# Side-chain recognition between an antibody Fv and a DUF1818 protein

A methionine sits among acidic residues, in a loop that joins a helix to a strand. Helix, loop and strand form the site approached here by an antibody Fv, on a DUF1818 domain-containing protein from Cyanophyceae.

Target sequence: MERLIKSGDGWRIGWNPNAAKYQGLVGTDDWAVELTAAEIDDFCRLLAQLADTMKQLTAELMDEEKIACEAESDLLWMEVEGYPQKYSLRFILNSGRCAEGKWPASAVPGLLQATRMLKVF

Starting Fv: VH: EVQLVQSGAEVKKPGESLKISCKGSGYSFAESSIGWVRQMPGKGLEWMGMIVIPYDVRYYSEKFKVQVTISADKSISTAYLQWSSLKASDTAMYYCARLVWEDGQYLDYWGQGTLVTVSS VL: DIVMTQTPLSLSVTPGQPASISCRSSQSLLHRSGENRLHWYLQKPGQSPQLLIYEASNRFSGVPDRFSGSGSGTDFTLKISRVEAEDVGVYYCMQSLRASLTFGQGTKVEIK

Structure prediction before any mutation:
Amino acid sequence: MERLIKSGDGWRIGWNPNAAKYQGLVGTDDWAVELTAAEIDDFCRLLAQLADTMKQLTAELMDEEKIACEAESDLLWMEVEGYPQKYSLRFILNSGRCAEGKWPASAVPGLLQATRMLKVF
Amino acid sequence: EVQLVQSGAEVKKPGESLKISCKGSGYSFAESSIGWVRQMPGKGLEWMGMIVIPYDVRYYSEKFKVQVTISADKSISTAYLQWSSLKASDTAMYYCARLVWEDGQYLDYWGQGTLVTVSS
Amino acid sequence: DIVMTQTPLSLSVTPGQPASISCRSSQSLLHRSGENRLHWYLQKPGQSPQLLIYEASNRFSGVPDRFSGSGSGTDFTLKISRVEAEDVGVYYCMQSLRASLTFGQGTKVEIK
């Protein structure tokens, strides 16, 4: 019952409930960052908040403007940047490790859907 | 009777931090958006950015990105504008306003303003 | 950013006479919904701004019918059919087609 890894073009996400400290994993084809359970919970939550806002902006704004929106928790900071329908994602851990990651706009829809499927909440 | 009530005037020195507040009442604050507008002495209005309160998501105009922090506390119906290190050029009147952006993106109700004076 | 240009910058009006303020945008403010993302505000002396007209032509609640807005695309006009003493202040147009909202530079209206 255990280890879950999902991947798509330019992204991957993992959950290992038996890991001692870093139960979560987020990354791309080229790199990955290990996350505590609390960190991956916040990652998924903040990404959903940002995605919901970008969806709302799609209804109200013209496509010609690139924008940047951000959200944060005690554990990490997250930003989306681009057009409301096509935007990149980056995050920075606020604690200890100071790790960060970035996904191109092509990877974000698949990553978002995968984070919504995780049972870590 | 939508009301936005801002914190009082501030006199500060360069390098000091500051957090000013904007408390909303008479409507569902938690489901709304709050924008911030700067007016330098004798000048016009400048859009600073906003917070989408239900999602706790912030947007900053390019001029003010990394210069200020916008936040909110739903539990006390209050939005905030914050500086970590004030400059003399931050001397201005600061308004909060309710942003109706789902329906056309206009600022319908405004706070009374908070005058911030930064001088050595 | 969309540049908003107001004319005139200052206007001195005899009480009871009409006033007209022009706002021109550097690009069309017509949204794909068919609405113009253009709004008018009044800042009376010593007060915060107040909304007058939204989406080019709709009067906000409580705004007297002597105020009217018109125009589309890049050219917009605010009219006051009969200026009263309480109408003194600085009038601003604002565009909201983009998240980077911008205001015109303001038109000061005075009574002579």

All structures are computer models, and their effects on binding are predicted rather than measured. HC and LC mark the antibody's heavy and light chains, each numbered sequentially, and residues without a chain label belong to the target. Each variant is compared with the baseline, the best design up to that point.

## 1. HC V57->R

HC V57, in CDR-H2, rests against Q49, L50 and T53 of the target helix and C69 of the strand. With arginine in its place, the Fv is predicted to bind far more weakly, and valine stays. The model finds no reliable pose for this variant. A long, charged side chain probably cannot fit this compact, largely nonpolar niche.

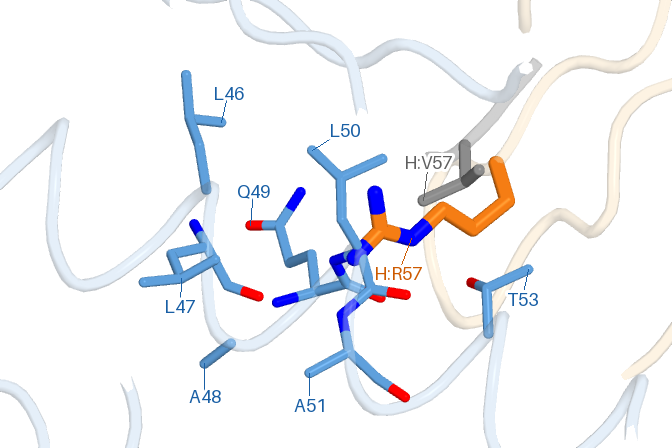
HC V57->R is overlaid on the baseline pose near target Q49, L50 and T53, with the old side chain gray, the new one orange and target residues blue. Only one of the repeated predictions is pictured each time, with dashes for its possible hydrogen bonds; a bond that most other predictions lack is treated as absent in the text.

## 2. HC D56->K, LC H31->N, LC R98->N

HC D56 only grazes the target. LC H31 lies against E60 and M62 and hydrogen-bonds to the E60 backbone, while LC R98 lies along E64 and E65, forming a salt bridge with E64. The variant ranks lower and is set aside. LC N31 merely brushes M62, and LC N98 retains only E65. A looser hold on the loop may be responsible, although the mutations cannot be judged separately.

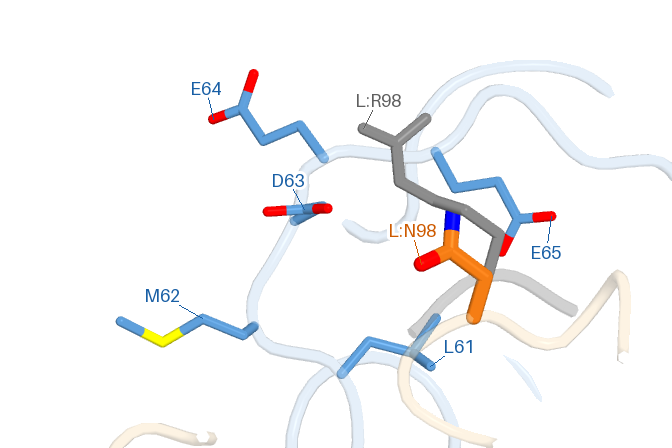
LC R98->N is shown beside target residues L61 to E65.

## 3. HC W101->Q

Glutamine replaces the CDR-H3 tryptophan that covers Q56, L57 and E60. This is expected to hurt greatly, so the baseline stands. HC Q101 hardly reaches those residues, and LC S100 loses its hydrogen bonds to E65. The helix surface around L57 appears to need a hydrophobic partner.

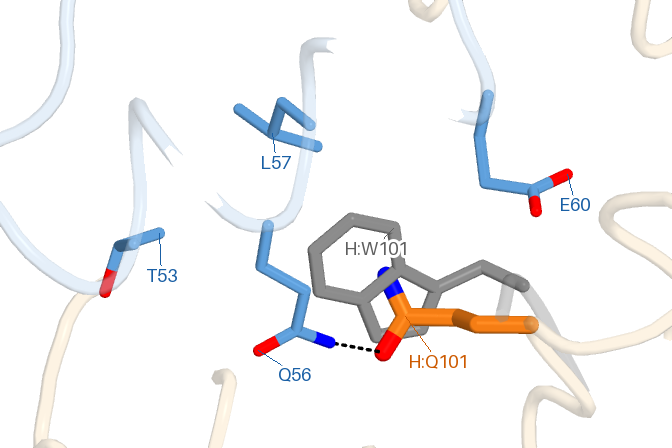
HC W101->Q faces target T53, Q56, L57 and E60.

## 4. HC E102->Y

HC E102, in slight contact with E60, becomes tyrosine. The result is expected to be a weaker binder and is not kept. The tyrosine hydrogen-bonds to Q56 and other polar contacts appear, but LC S100 again lets go of E65. These mixed changes do not clearly explain the decline.

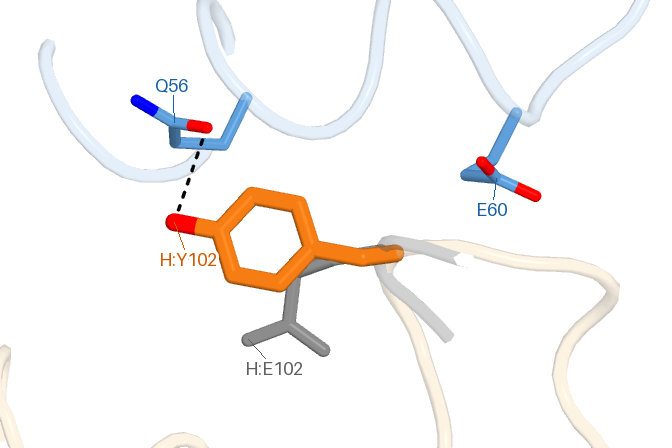
HC E102->Y is drawn with target Q56 and E60.

## 5. LC S100->D

Aspartate replaces LC S100, which hydrogen-bonds to E65 through both backbone and side chain. The ranking is about the same, and serine stays. The bonds to E65 disappear, as does the salt bridge from LC R98 to E64, while LC R32 gains one with D63. The serine's bonds seem to be dispensable or readily offset.

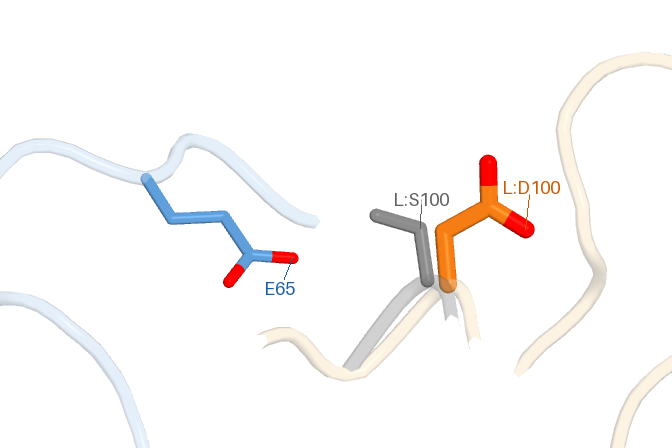
LC S100->D appears next to target E65.

## 6. LC R37->Y

LC R37, in CDR-L1, forms a salt bridge with E60. The tyrosine variant is predicted to bind more weakly and is dropped. Tyrosine still hydrogen-bonds to E60, but a neutral hydroxyl cannot balance the carboxylate's charge. That may contribute, along with contacts lost elsewhere at Q56, E64 and E65.

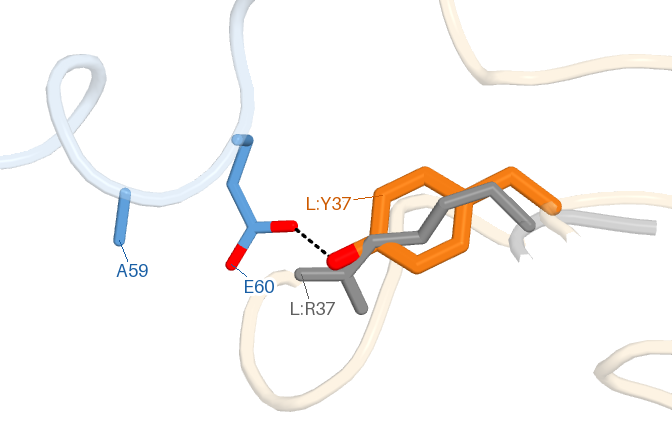
LC R37->Y is shown with target A59 and E60.

## 7. LC A99->L

LC A99, in CDR-L3, engages E65 through its backbone alone. With leucine here, the Fv is predicted to bind more tightly and becomes the baseline. The backbone bond persists, and the longer side chain reaches L57 and I67, probably burying nonpolar surface that alanine leaves uncovered. LC R32 also pairs with D63, but it does so in variants 4 to 6 without a net benefit.

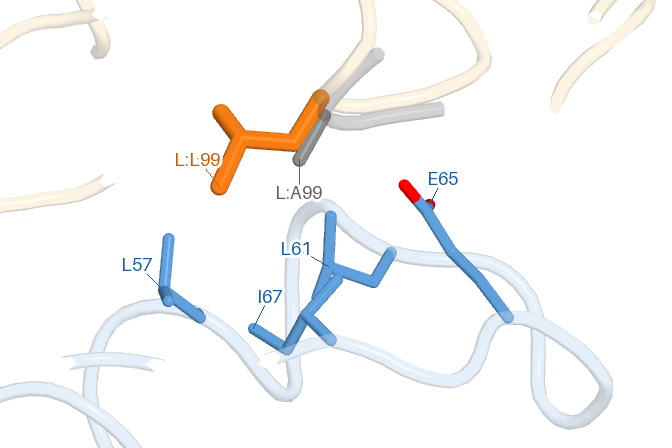
LC A99->L is seen among target L57, L61, E65 and I67.

## 8. HC R58->K, LC R32->A, LC R98->E

HC R58 bonds backbone to backbone with E70. LC R32 hydrogen-bonds to the backbone of T58 and L61 and pairs with D63, while LC R98 pairs with E64. Together the mutations are expected to hurt, and none is retained. HC K58 preserves the backbone bond, but LC A32 has no lasting contact, and LC E98 brings a negative charge close to E65. A poorer charge match with the acidic loop is the likely cause.

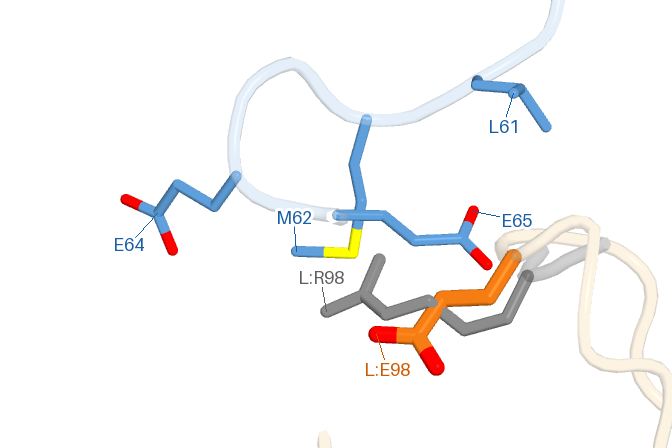
LC R98->E is drawn beside target L61, M62, E64 and E65.

## 9. HC Y55->N, LC R37->K, LC L97->F

HC Y55 leans on Q49, D52 and T53, with its backbone bonded to Q49. LC R37 pairs with E60, and LC L97 touches M62. This variant ranks about level with the baseline, which remains in place. HC N55 adds a hydrogen bond to T53, LC K37 loses hold of E60, and LC F97 still meets M62. Gains and losses may cancel, or each may be small.

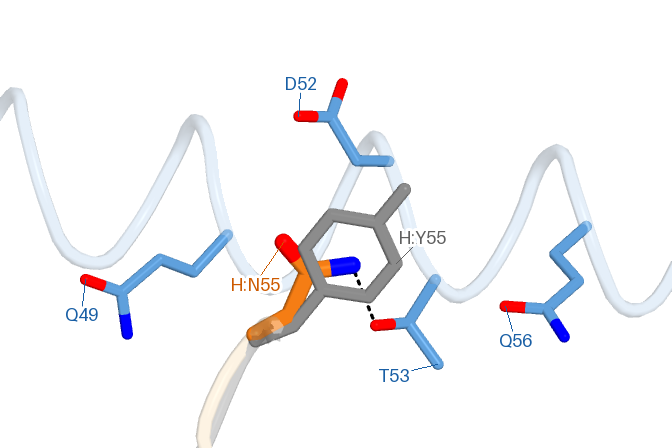
HC Y55->N is shown against target Q49, D52, T53 and Q56.

## 10. HC G104->Y, LC R37->S, LC L97->F

In the baseline, HC G104 skims E60, LC R37 forms a salt bridge to it, and LC L97 rests on M62. The combination ranks lower and is discarded. Neither new aromatic ring adds a contact, and LC S37 does not engage the target. LC H31 and LC R32 also lose their bonds to the target backbone, which suggests that CDR-L1 as a whole is less well seated.

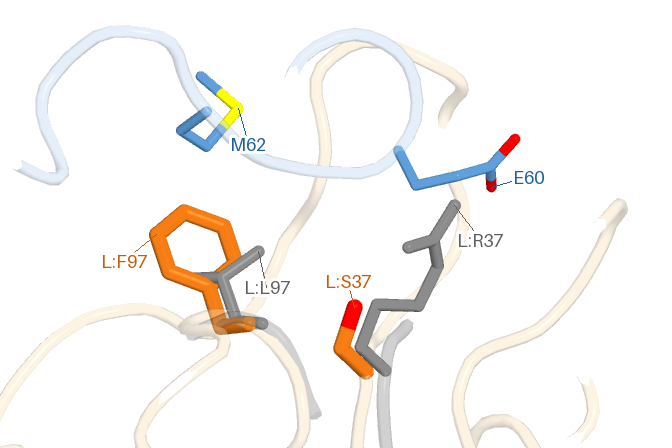
LC L97->F and LC R37->S appear with target E60 and M62.

## 11. HC D56->F, LC R32->S, LC L99->F

HC D56 is peripheral, whereas LC R32 holds T58, L61 and D63, and LC L99 fits against L57 and I67. The variant is expected to be a much weaker binder and goes no further. LC S32 makes no stable contact, LC F99 trades I67 for L61, and HC Y55 loses its bond to Q49. The missing arginine and the added bulk are both plausible causes.

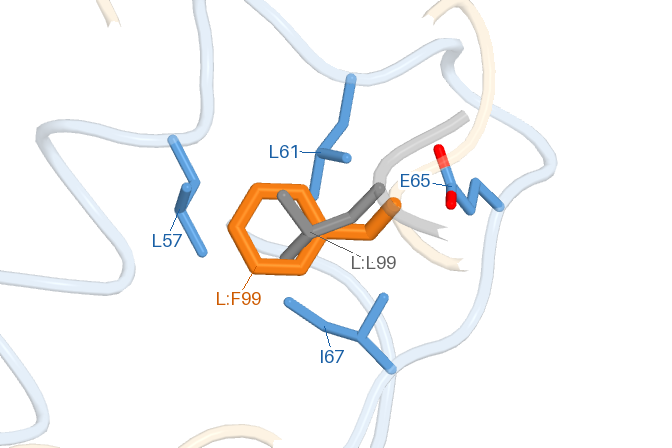
LC L99->F is drawn among target L57, L61, E65 and I67.

## 12. HC R58->H

Histidine replaces HC R58, whose main chain hydrogen-bonds to that of E70. Predicted binding is weaker, so arginine stays. The main-chain bond survives, and the contacts offer no explanation for the difference.

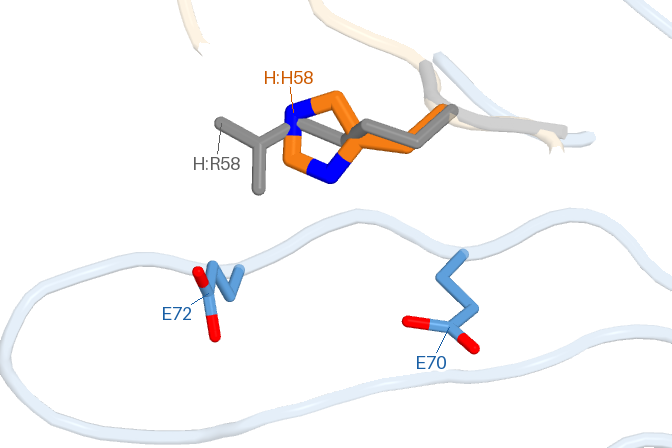
HC R58->H lies beside target E70 and E72.

## 13. HC Y55->N, HC W101->L, LC R98->Y

HC Y55 contacts Q49, D52 and T53, HC W101 covers L57 and E60, and LC R98 runs along E64 and E65. The new combination ranks higher, and all three mutations join LC L99 in the baseline.

HC N55 hydrogen-bonds to T53, and HC L101 keeps a nonpolar contact with L57. LC Y98 spreads over M62, E64 and E65, replacing the salt bridge to E64 with a hydrogen bond. Nearby, HC V52 meets T53 and HC E102 engages Q56, although LC L99 leaves I67. No single mutation can take the credit, but comparison with variant 3 suggests that hydrophobicity matters more than size at HC position 101.

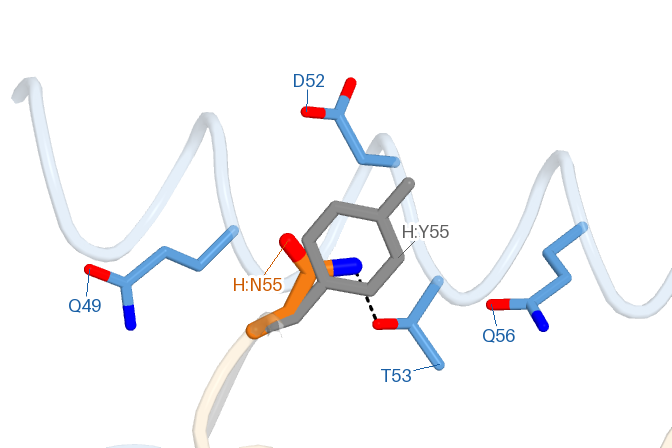
HC Y55->N is seen with target Q49, D52, T53 and Q56.

## 14. HC E102->L

HC E102 now lies against Q56 and hydrogen-bonds to it. Changing it to leucine leaves predicted binding essentially unchanged, and glutamate is retained. Leucine touches Q56 without the hydrogen bond, so that bond probably adds little on balance.

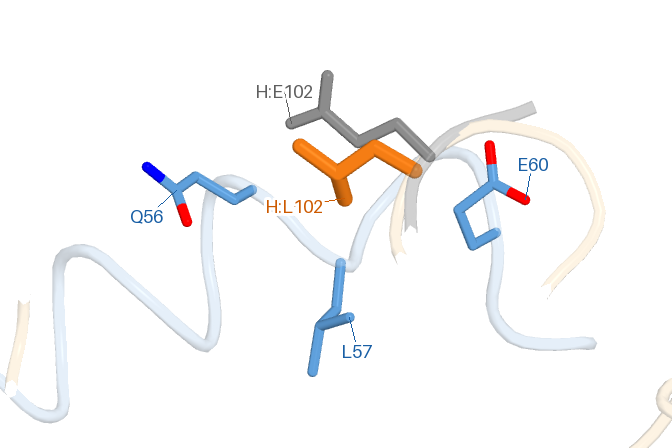
HC E102->L is shown near target Q56, L57 and E60.

## 15. LC H31->F, LC R32->V, LC Y98->N

LC H31 and LC R32 hydrogen-bond to the target backbone from T58 to L61, with the arginine also pairing with D63. LC Y98 covers M62, E64 and E65. The variant ranks far lower and is not adopted. LC F31 and LC V32 both touch the loop, but their side chains cannot donate hydrogen bonds, and LC N98 reaches only E65. Backbone carbonyls exposed at a helix end generally favor donors, so nonpolar contact is probably a poor substitute.

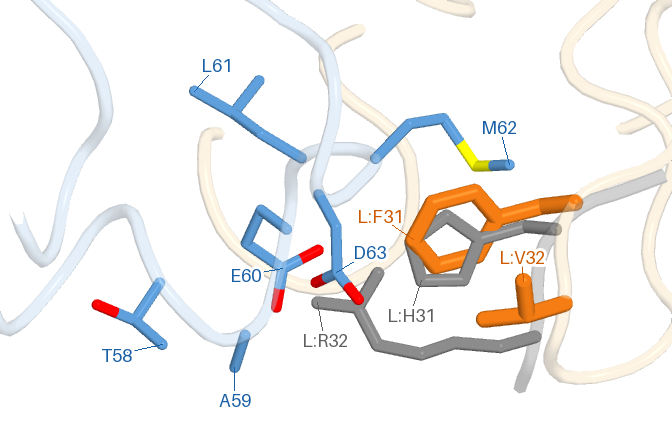
LC H31->F and LC R32->V are drawn along target residues T58 to D63.

## 16. HC R58->K

Lysine replaces HC R58, the backbone partner of E70. The mutation is expected neither to help nor to hurt, and the baseline is unchanged. The backbone bond remains, as it does with histidine. Lysine may fare better than the mostly neutral histidine because it keeps a flexible, positive side chain near E70 and E72.

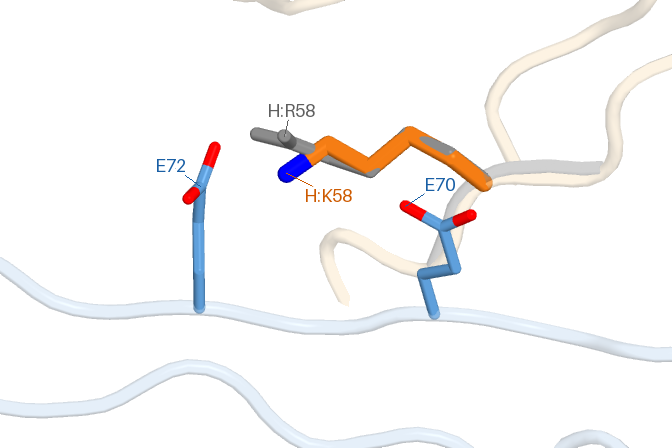
HC R58->K appears alongside target E70 and E72.

## 17. HC Y59->G, LC R32->G, LC L97->Y

HC Y59 rests on I67, LC R32 holds the helix end and D63, and LC L97 touches M62. This Fv is predicted to bind far more weakly, so the baseline stands. LC Y97 adds a hydrogen bond to E64, but the glycines give up nearly all contact at their positions. Those losses, perhaps with greater loop flexibility, probably outweigh the gain.

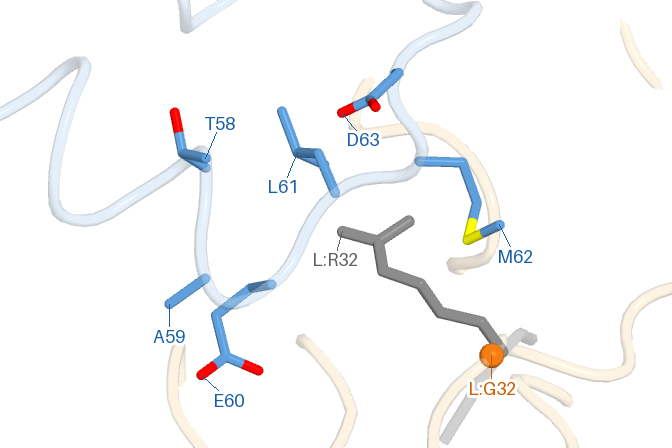
LC R32->G is shown with target residues T58 to D63.

## What the target favors

The best design is variant 13, which carries HC Y55->N, HC W101->L, LC R98->Y and LC A99->L. It ranks far higher than the starting Fv, and its interface is modelled with confidence.

Final Fv: VH: EVQLVQSGAEVKKPGESLKISCKGSGYSFAESSIGWVRQMPGKGLEWMGMIVIPNDVRYYSEKFKVQVTISADKSISTAYLQWSSLKASDTAMYYCARLVLEDGQYLDYWGQGTLVTVSS VL: DIVMTQTPLSLSVTPGQPASISCRSSQSLLHRSGENRLHWYLQKPGQSPQLLIYEASNRFSGVPDRFSGSGSGTDFTLKISRVEAEDVGVYYCMQSLYLSLTFGQGTKVEIK

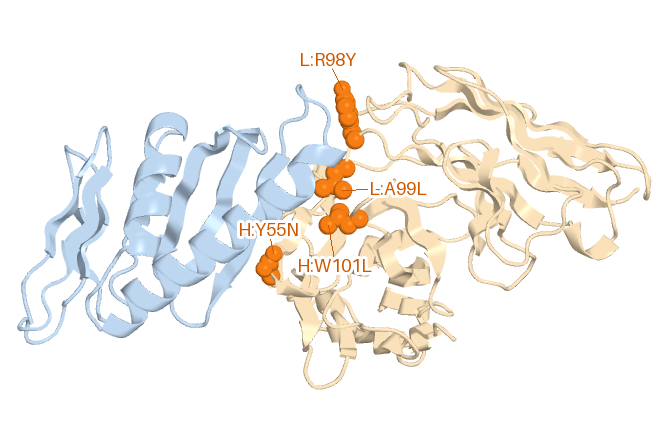
The final complex is shown with the target pale blue, the Fv pale orange and the side chains that differ from the start as orange spheres.

Along the helix and strand, the predictions favor nonpolar side chains of fitting size: HC V57 between L50 and C69, HC L101 on L57, and the ring of HC Y59 on I67. Leucine is preferred to alanine at LC position 99, although its packing shifts between models. Polar contacts border this surface, from HC N55 to Q49 and T53, from the HC R58 backbone to E70, and from HC K65 to E79. Arginine and lysine serve about equally at HC position 58.

At the helix end and acidic loop, the predictions favor hydrogen-bond donors and positive charge, supplied by LC H31, LC R32 and LC R37, with LC L97 and LC Y98 covering M62. Every variant lacking LC R32 ranks lower, though each also carries other mutations.

The predictions argue most directly against arginine at HC position 57 and glutamine at HC position 101, and less strongly against histidine at HC position 58 or tyrosine at HC position 102 or LC position 37. The combined variants also caution against stripping donors from CDR-L1 or placing an acid at LC position 98.